User: The target is an archaeal QueF, the NADPH-dependent 7-cyano-7-deazaguanine reductase: MRDLLKTFENINKGKQYVCEHTFPELTAVCPTTQLPDFYTLRLLYEPNEKIIELKSLKLYLVNYRNEGIYHEELINKIMEDLKAVIEPNWIFIELEVAVRGGISTSVRRYWDKDEGDDIERAIEGI

The starting design is a 64-residue minibinder: SERGRRLRQGLAALKEYKRRYSAENGGSYPTEAQLQAVLSRFLSPFDAEIWAFIVKRMGRRLNQ

Predicted complex (target, then binder):
């Protein structure tokens, strides 16, 4: 699925800005129950050389609709794919899982090109 | 990088601030604006706003 993702050149290199995208209709299949899980994905990244092409991002995300995958695996797969394709200065991803039985669940990942996962670990416990 | 190092310094300061704030305020968690104010001592205004947002959402309760 990574090869579905397309990018454009960031013509605003040297200017600091953040791209924020929300995809409210992300769906995958719970491997345990075989029922759909529904997510809102929030993506924030600071572009370096490339910006994500939004139609390809939508297609990439829609292709999870029949994927049997747990929340933690899903966010990690999306992180690794977007990280590799965009090559951002940093990237933050949140999956907000639709409420089931009164429990609200979110999973979040952060990656920085210079610090790797170390900043994520530094946030842990704050 | 310099940006990464400043972010680590800011996060260390935030951890201490959160600990004190919690002790003084009945276990409550600081507001996003309060986190941003602490980070502003170490980061640009732009980065402090972004990182206050991120920390508020990625922060979790300390293991008890």
């Amino acid at each position: 699925m990574r090869d579905l993702l397309k990018t454009f050149e960031n013509i605003n290199k040297g200017k600091q800005y953040v791209c924020e995208h929300t995809f409210p209709e992300l769906t995958a299949v719970c491997p345990t129950t075989q029922l759909p899980d529904f997510y809102t994905l929030r993506l924030l990244y600071e572009p370096n050389e490339k910006i994500i092409e939004l139609k390809s991002l939508k297609l990439y995300l829609v292709n999870y609709r029949n994927e049997g995958i747990y929340h933690e695996e899903l966010i990690n797969k999306i992180m690794e794919d977007l990280k590799a394709v965009i090559e951002p200065n940093w990237i933050f991803i949140e999956l907000e899982v639709a409420v089931r039985g009164g429990i609200s669940t979110s999973v979040r990942r952060y990656w920085d090109k210079d610090e790797g996962d170390d900043i994520e670990r530094a946030i842990e416990g704050i | 990088s310099e940006r990464g190092r400043r972010l680590r310094q800011g996060l260390a300061a935030l951890k201490e601030y959160k600990r004190r704030y919690s002790a003084e305020n009945g276990g409550s968690y600081p507001t996003e604006a309060q986190l941003q104010a602490v980070l502003s001592r170490f980061l640009s205004p732009f980065d402090a706003e972004i990182w206050a947002f991120i920390v508020k959402r990625m922060g979790r309760r300390l293991n008890q």

How does it sit?

Expert: Mainly on two helices. Its third helix lays Phe46, Ile50, Trp51, Phe53, Ile54 and Met58 across target strands bearing Val18, Leu44, Trp90, Phe92 and Tyr110. Its first helix runs beside target Ile119, Ile123 and Ile126, with Arg3 and Arg8 forming salt bridges. All structures here, and all verdicts on whether binding rises, falls or holds, are computed rather than measured.

User: Should Leu62Asn be avoided?

Expert: No, it is predicted to boost binding. Leu62, in the binder's tail, only grazes target Gly125, and asparagine makes no lasting contact, so the contacts don't explain the gain. This variant becomes the template, the best design so far, on which the next step builds and against which it is judged.

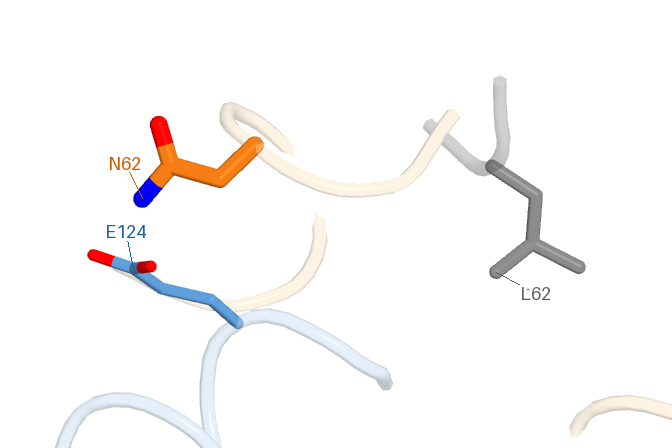
Leu62Asn near target Glu124, with the old binder laid onto the new pose, the old side chain gray, the new one orange and target residues blue. In every panel, a dashed line is a polar contact in that particular model; the discussion ignores those that don't recur across predictions.

User: Estimate whether Trp51Phe improves, impairs or maintains binding.

Expert: It likely improves it greatly. In the third helix, Trp51 rests against target Tyr110, Ile119 and Ile123. Phenylalanine keeps Tyr110 and picks up Trp90, while binder Leu11 reaches target Ile119 and binder Ile54 reaches Tyr110. The smaller ring may let both helices settle more snugly. Phe51 joins the template.

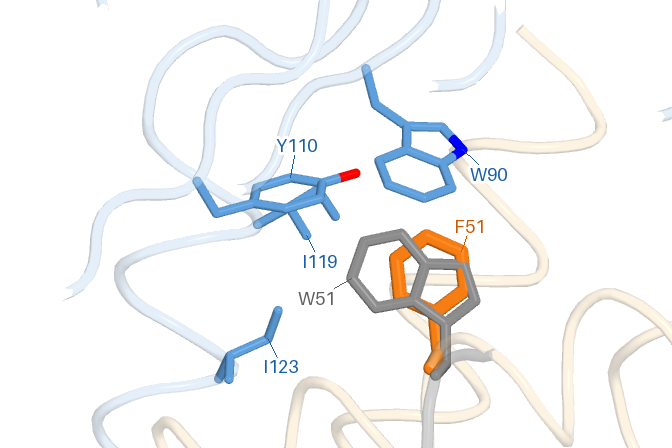
Trp51Phe with target Trp90, Tyr110, Ile119 and Ile123.

User: After Ser1Asn and Lys15Leu, how well does this binder bind?

Expert: About as well as before, by prediction. At the binder's tip, asparagine hydrogen-bonds to target Asp114 just as serine does. In the first helix, Leu15 lies against target Ile126, which lysine only brushes, and Lys18 gains a hydrogen bond to that residue's backbone. These additions bring no clear benefit, and the template is unchanged.

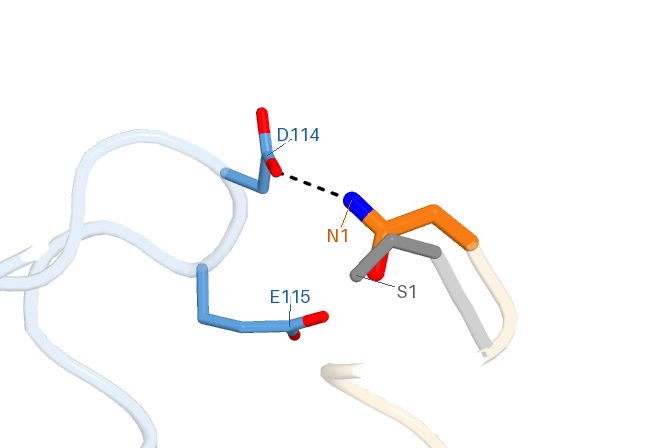
Ser1Asn beside target Asp114 and Glu115.

User: Does Phe46Tyr confer improved recognition of the target?

Expert: No, predicted recognition is essentially unaffected. Either ring, at the start of the third helix, covers target Gln16, Tyr17 and Val18. The hydroxyl-bearing tyrosine adds hydrogen bonds to target Glu46 and the Tyr17 backbone, but binder Asp47 loses its bond to Gln16 and Phe51 slips off target Trp90. Gains and losses may cancel. The template keeps Phe46.

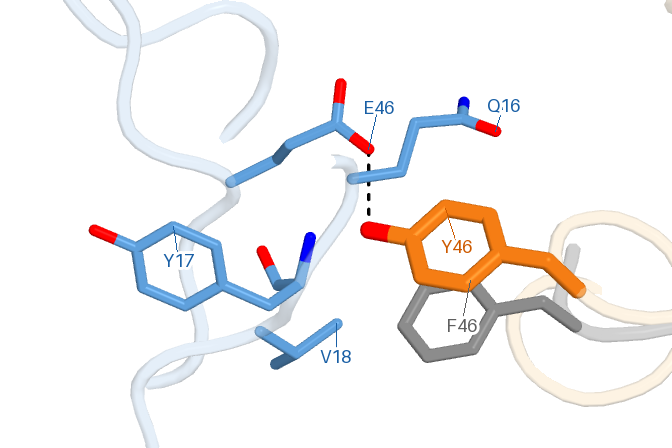
Phe46Tyr with target Gln16, Tyr17, Val18 and Glu46.

User: Would Lys18Arg with Gly59Asn likely compromise the binder's hold?

Expert: Unlikely; the hold is predicted to tighten. Arg18 keeps lysine's contact with target Ile126 and adds a hydrogen bond to the Gly125 backbone. Just past the third helix, Gly59 hardly meets the target, whereas Asn59 bonds to the backbone of Ile123, Gly125 and Ile126 and leans on Ile126. The end of a helix exposes carbonyl oxygens, so these donors plausibly cap it, though their shares can't be separated. Both enter the template.

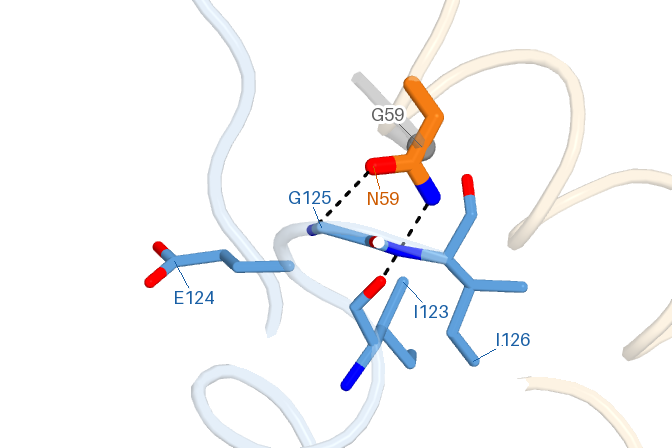
Gly59Asn with target Ile123, Glu124, Gly125 and Ile126.

User: Should Gly4Ala be avoided?

Expert: Not necessarily; it is predicted to be neutral. The added methyl in the first helix meets target Asp114 and Glu115, where glycine makes almost no contact. However, binder Arg18 and Asn59 both lose their bonds to target Gly125, perhaps offsetting that. Gly4 stays.

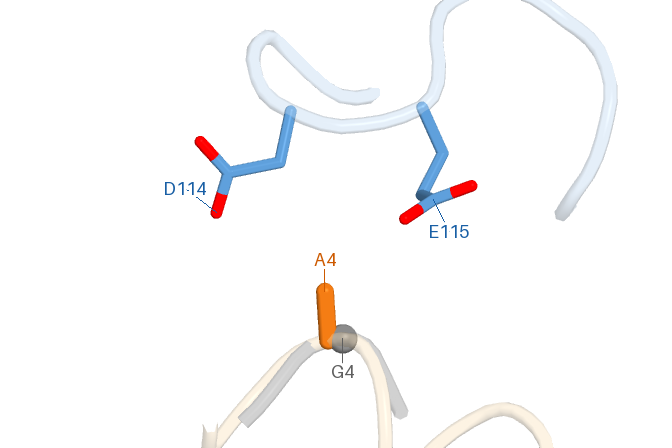
Gly4Ala beside target Asp114 and Glu115.

User: Estimate what Arg8Gln and Phe46Pro together do to binding.

Expert: They likely impair it severely. Gln8 trades arginine's salt bridge with target Glu115 for a hydrogen bond and touches Ile119. Pro46 gives up the ring's whole contact with target Gln16, Tyr17 and Val18. Uncovering that patch is a plausible cause, but this step can't apportion blame. Neither substitution is kept.

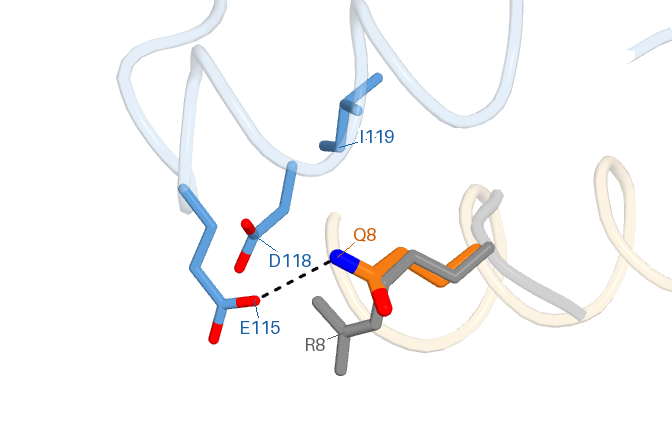
Arg8Gln with target Glu115, Asp118 and Ile119.

User: After Arg8Leu, Leu35Phe and Phe53Trp, how well does it bind?

Expert: Better than before, the predictions say. Leu8 gives up the salt bridge and instead nestles against target Glu115, Asp118 and Ile119. In the second helix, Phe35 reaches target Ile126, where leucine has no stable contact. Trp53 extends phenylalanine's contact with target Leu44 to Arg42 and Phe92. Each plausibly buries more surface, but the credit belongs to the set. All three go into the template.

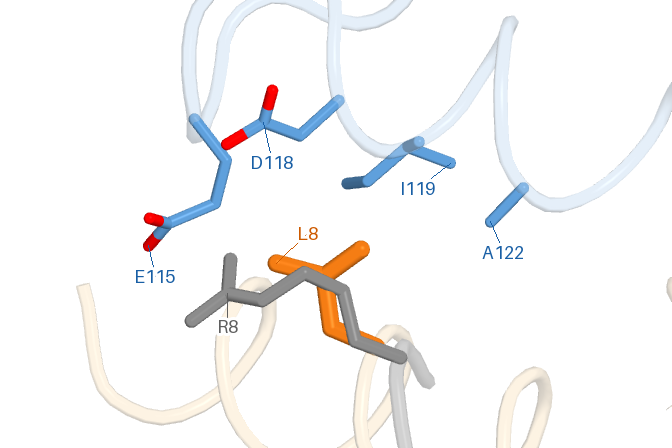
Arg8Leu with target Glu115, Asp118, Ile119 and Ala122.

User: Does Ile54Ala improve recognition?

Expert: No, predicted recognition worsens sharply. Ile54, midway along the third helix, sits against target Trp90 and Tyr110. Alanine reaches neither and touches only Phe92, and binder Asn59 stops leaning on target Ile126. The short side chain probably leaves a hollow among the aromatic rings. The template retains Ile54.

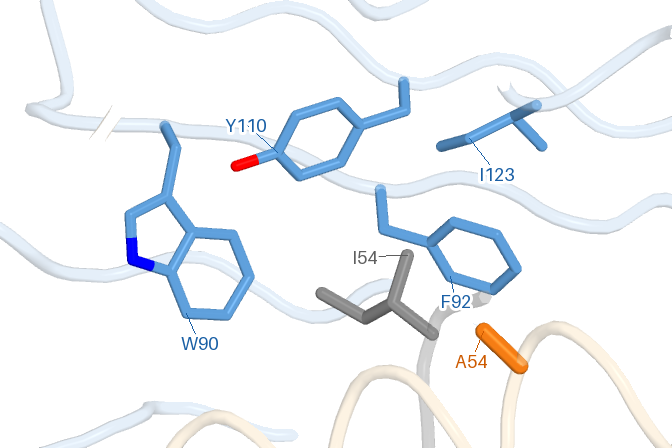
Ile54Ala among target Trp90, Phe92, Tyr110 and Ile123.

User: Would Phe51Tyr compromise the hold?

Expert: Yes, it is predicted to weaken it greatly. Tyrosine stays against target Tyr110 and hydrogen-bonds to it and to Asp112, but loses phenylalanine's contact with Trp90. The binder's tail also gains bonds to target Ser104 and Ser106, without rescuing the result. The hydroxyl may draw the ring out of its nonpolar seat. Phe51 remains.

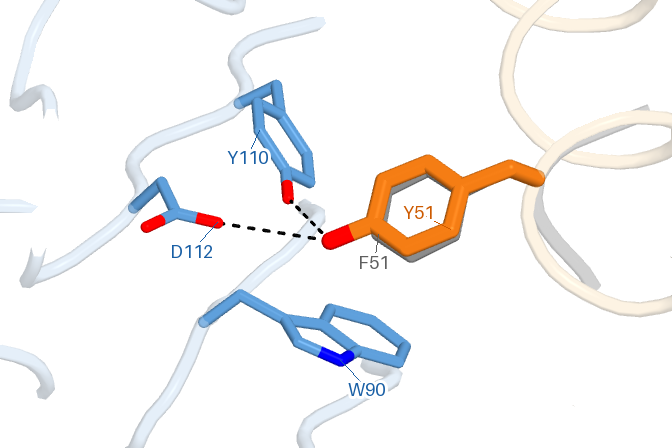
Phe51Tyr with target Trp90, Tyr110 and Asp112.

User: Should the combination of Arg5Ala, Leu14Phe and Ile50Val be avoided?

Expert: Yes, predicted binding drops steeply. In the template, Arg5 only skims target Glu115, Leu14 rests on Ile126, and Ile50 lies against Val18 and Trp90. The variant can't be placed reliably on the target, so its contacts are unknown. Crowding at position 14 or underfilling at 50 is conceivable, but neither is isolated. The template stands.

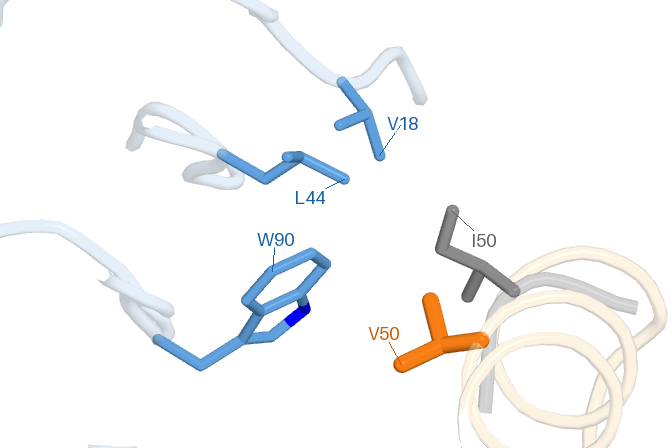
Ile50Val near target Val18, Leu44 and Trp90, with the variant laid onto the earlier design's pose.

User: Estimate whether Arg3Glu improves, impairs or maintains binding.

Expert: It likely impairs it badly. In the current template, Arg3, early in the first helix, forms salt bridges with target Asp112 and Asp114. Glutamate loses both and merely brushes target Gln16. The reversed charge is presumably repelled by this acidic patch. Arg3 is kept.

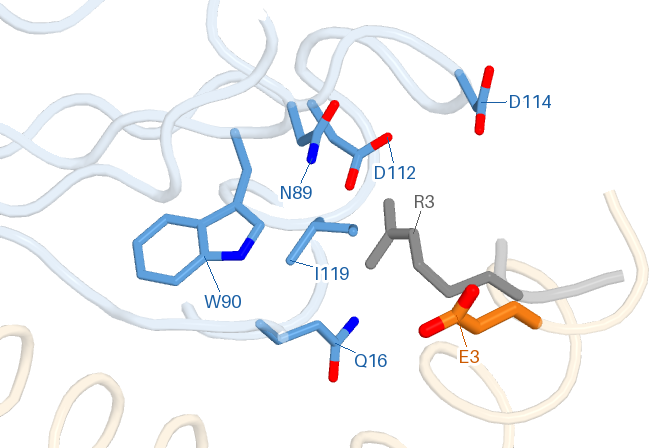
Arg3Glu with target Gln16, Asn89, Trp90, Asp112, Asp114 and Ile119.

User: After Leu7Ile, how well does the binder bind?

Expert: Probably about as well as before, going by the model. Both side chains press on target Ile119 from the first helix, although binder Phe51 loses touch with target Trp90. The site seems to accept either shape of aliphatic group. The template keeps Leu7.

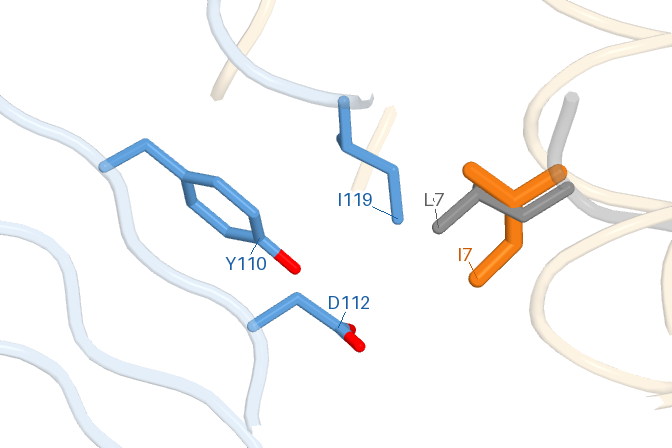
Leu7Ile with target Tyr110, Asp112 and Ile119.

User: Do Ser1Pro and Arg18His confer improved recognition?

Expert: No, predicted recognition is far poorer. In the template, Ser1 hydrogen-bonds to target Asp114 and, through its backbone, to Glu115, while Arg18 bonds to the Gly125 backbone and rests on Ile126. Proline lacks serine's hydroxyl and histidine lacks arginine's reach, so either end of the first helix could suffer. With no trustworthy pose for the variant, that is conjecture. Neither is adopted.

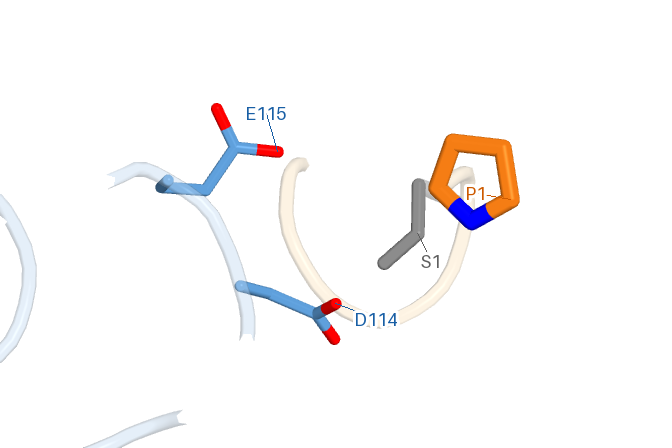
Ser1Pro near target Asp114 and Glu115, with the variant laid onto the earlier design's pose.

User: Would Phe51Ile compromise the hold?

Expert: Yes, the modelled hold loosens. Phenylalanine contacts both target Trp90 and Tyr110, while isoleucine scarcely reaches Tyr110. Being nonpolar is apparently not enough. Tryptophan, tyrosine and isoleucine all lack the Trp90 contact, which suggests that a plain phenyl ring best fits this space. Phe51 stays.

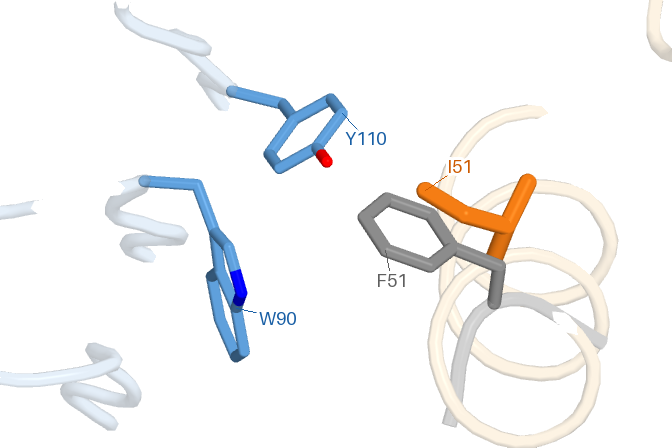
Phe51Ile with target Trp90 and Tyr110.

User: Should Phe46Arg be avoided?

Expert: Yes, binding is expected to drop. Arginine only grazes target Gln16, Tyr17 and Val18, which the ring covers, and binder Asp47 loses its bond to Gln16. No salt bridge forms with nearby target Glu46. Since tyrosine is tolerated, the patch seems to favor an aromatic ring. The template keeps Phe46.

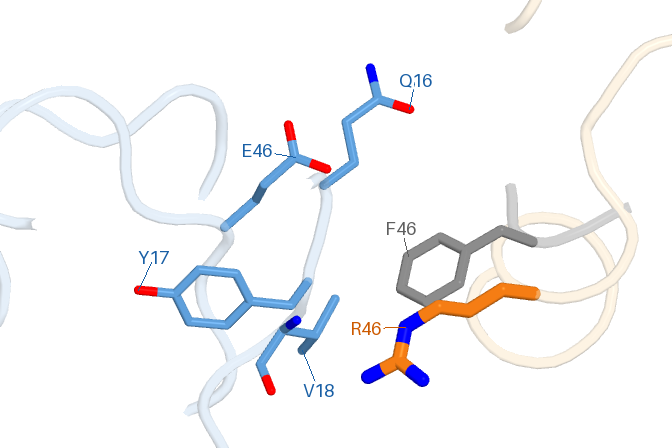
Phe46Arg with target Gln16, Tyr17, Val18 and Glu46.

User: Which design comes out best overall?

Expert: The template carrying Arg8Leu, Lys18Arg, Leu35Phe, Trp51Phe, Phe53Trp, Gly59Asn and Leu62Asn. It is predicted to bind far better than the start, with a confidently modelled interface.

Its sequence is: SERGRRLLQGLAALKEYRRRYSAENGGSYPTEAQFQAVLSRFLSPFDAEIFAWIVKRMNRRNNQ

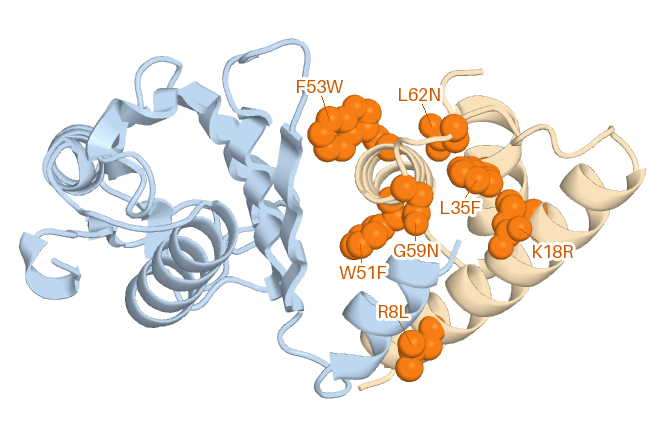
The whole final complex, with the target pale blue, the binder pale orange and side chains that differ from the start as orange spheres.

User: What does this target want from a binder?

Expert: The predictions favor a closely fitted nonpolar core against target Trp90 and Tyr110, with phenylalanine at binder position 51 and isoleucine's bulk at 54, flanked by Ile50 and Met58. They favor phenylalanine or tyrosine at 46, over target Gln16 to Val18, and a positive charge at 3, facing target Asp112 and Asp114.

Along the target's terminal helix, leucine or isoleucine suits binder position 7. The hydrogen-bond donors Arg18 and Asn59 are favored as a pair at that helix's end. Leu8, Phe35 and Trp53, which widen the packing, are likewise supported only as a group, and Asn62 helps for no evident reason.

The predictions argue against tryptophan, tyrosine or isoleucine at 51, alanine at 54, arginine at 46 and an acid at 3. Proline at 1 or 46 is suspect, though each appears only alongside another substitution. Extra hydrogen bonds bring no predicted gain where the ring at 51 loses its contact with target Trp90.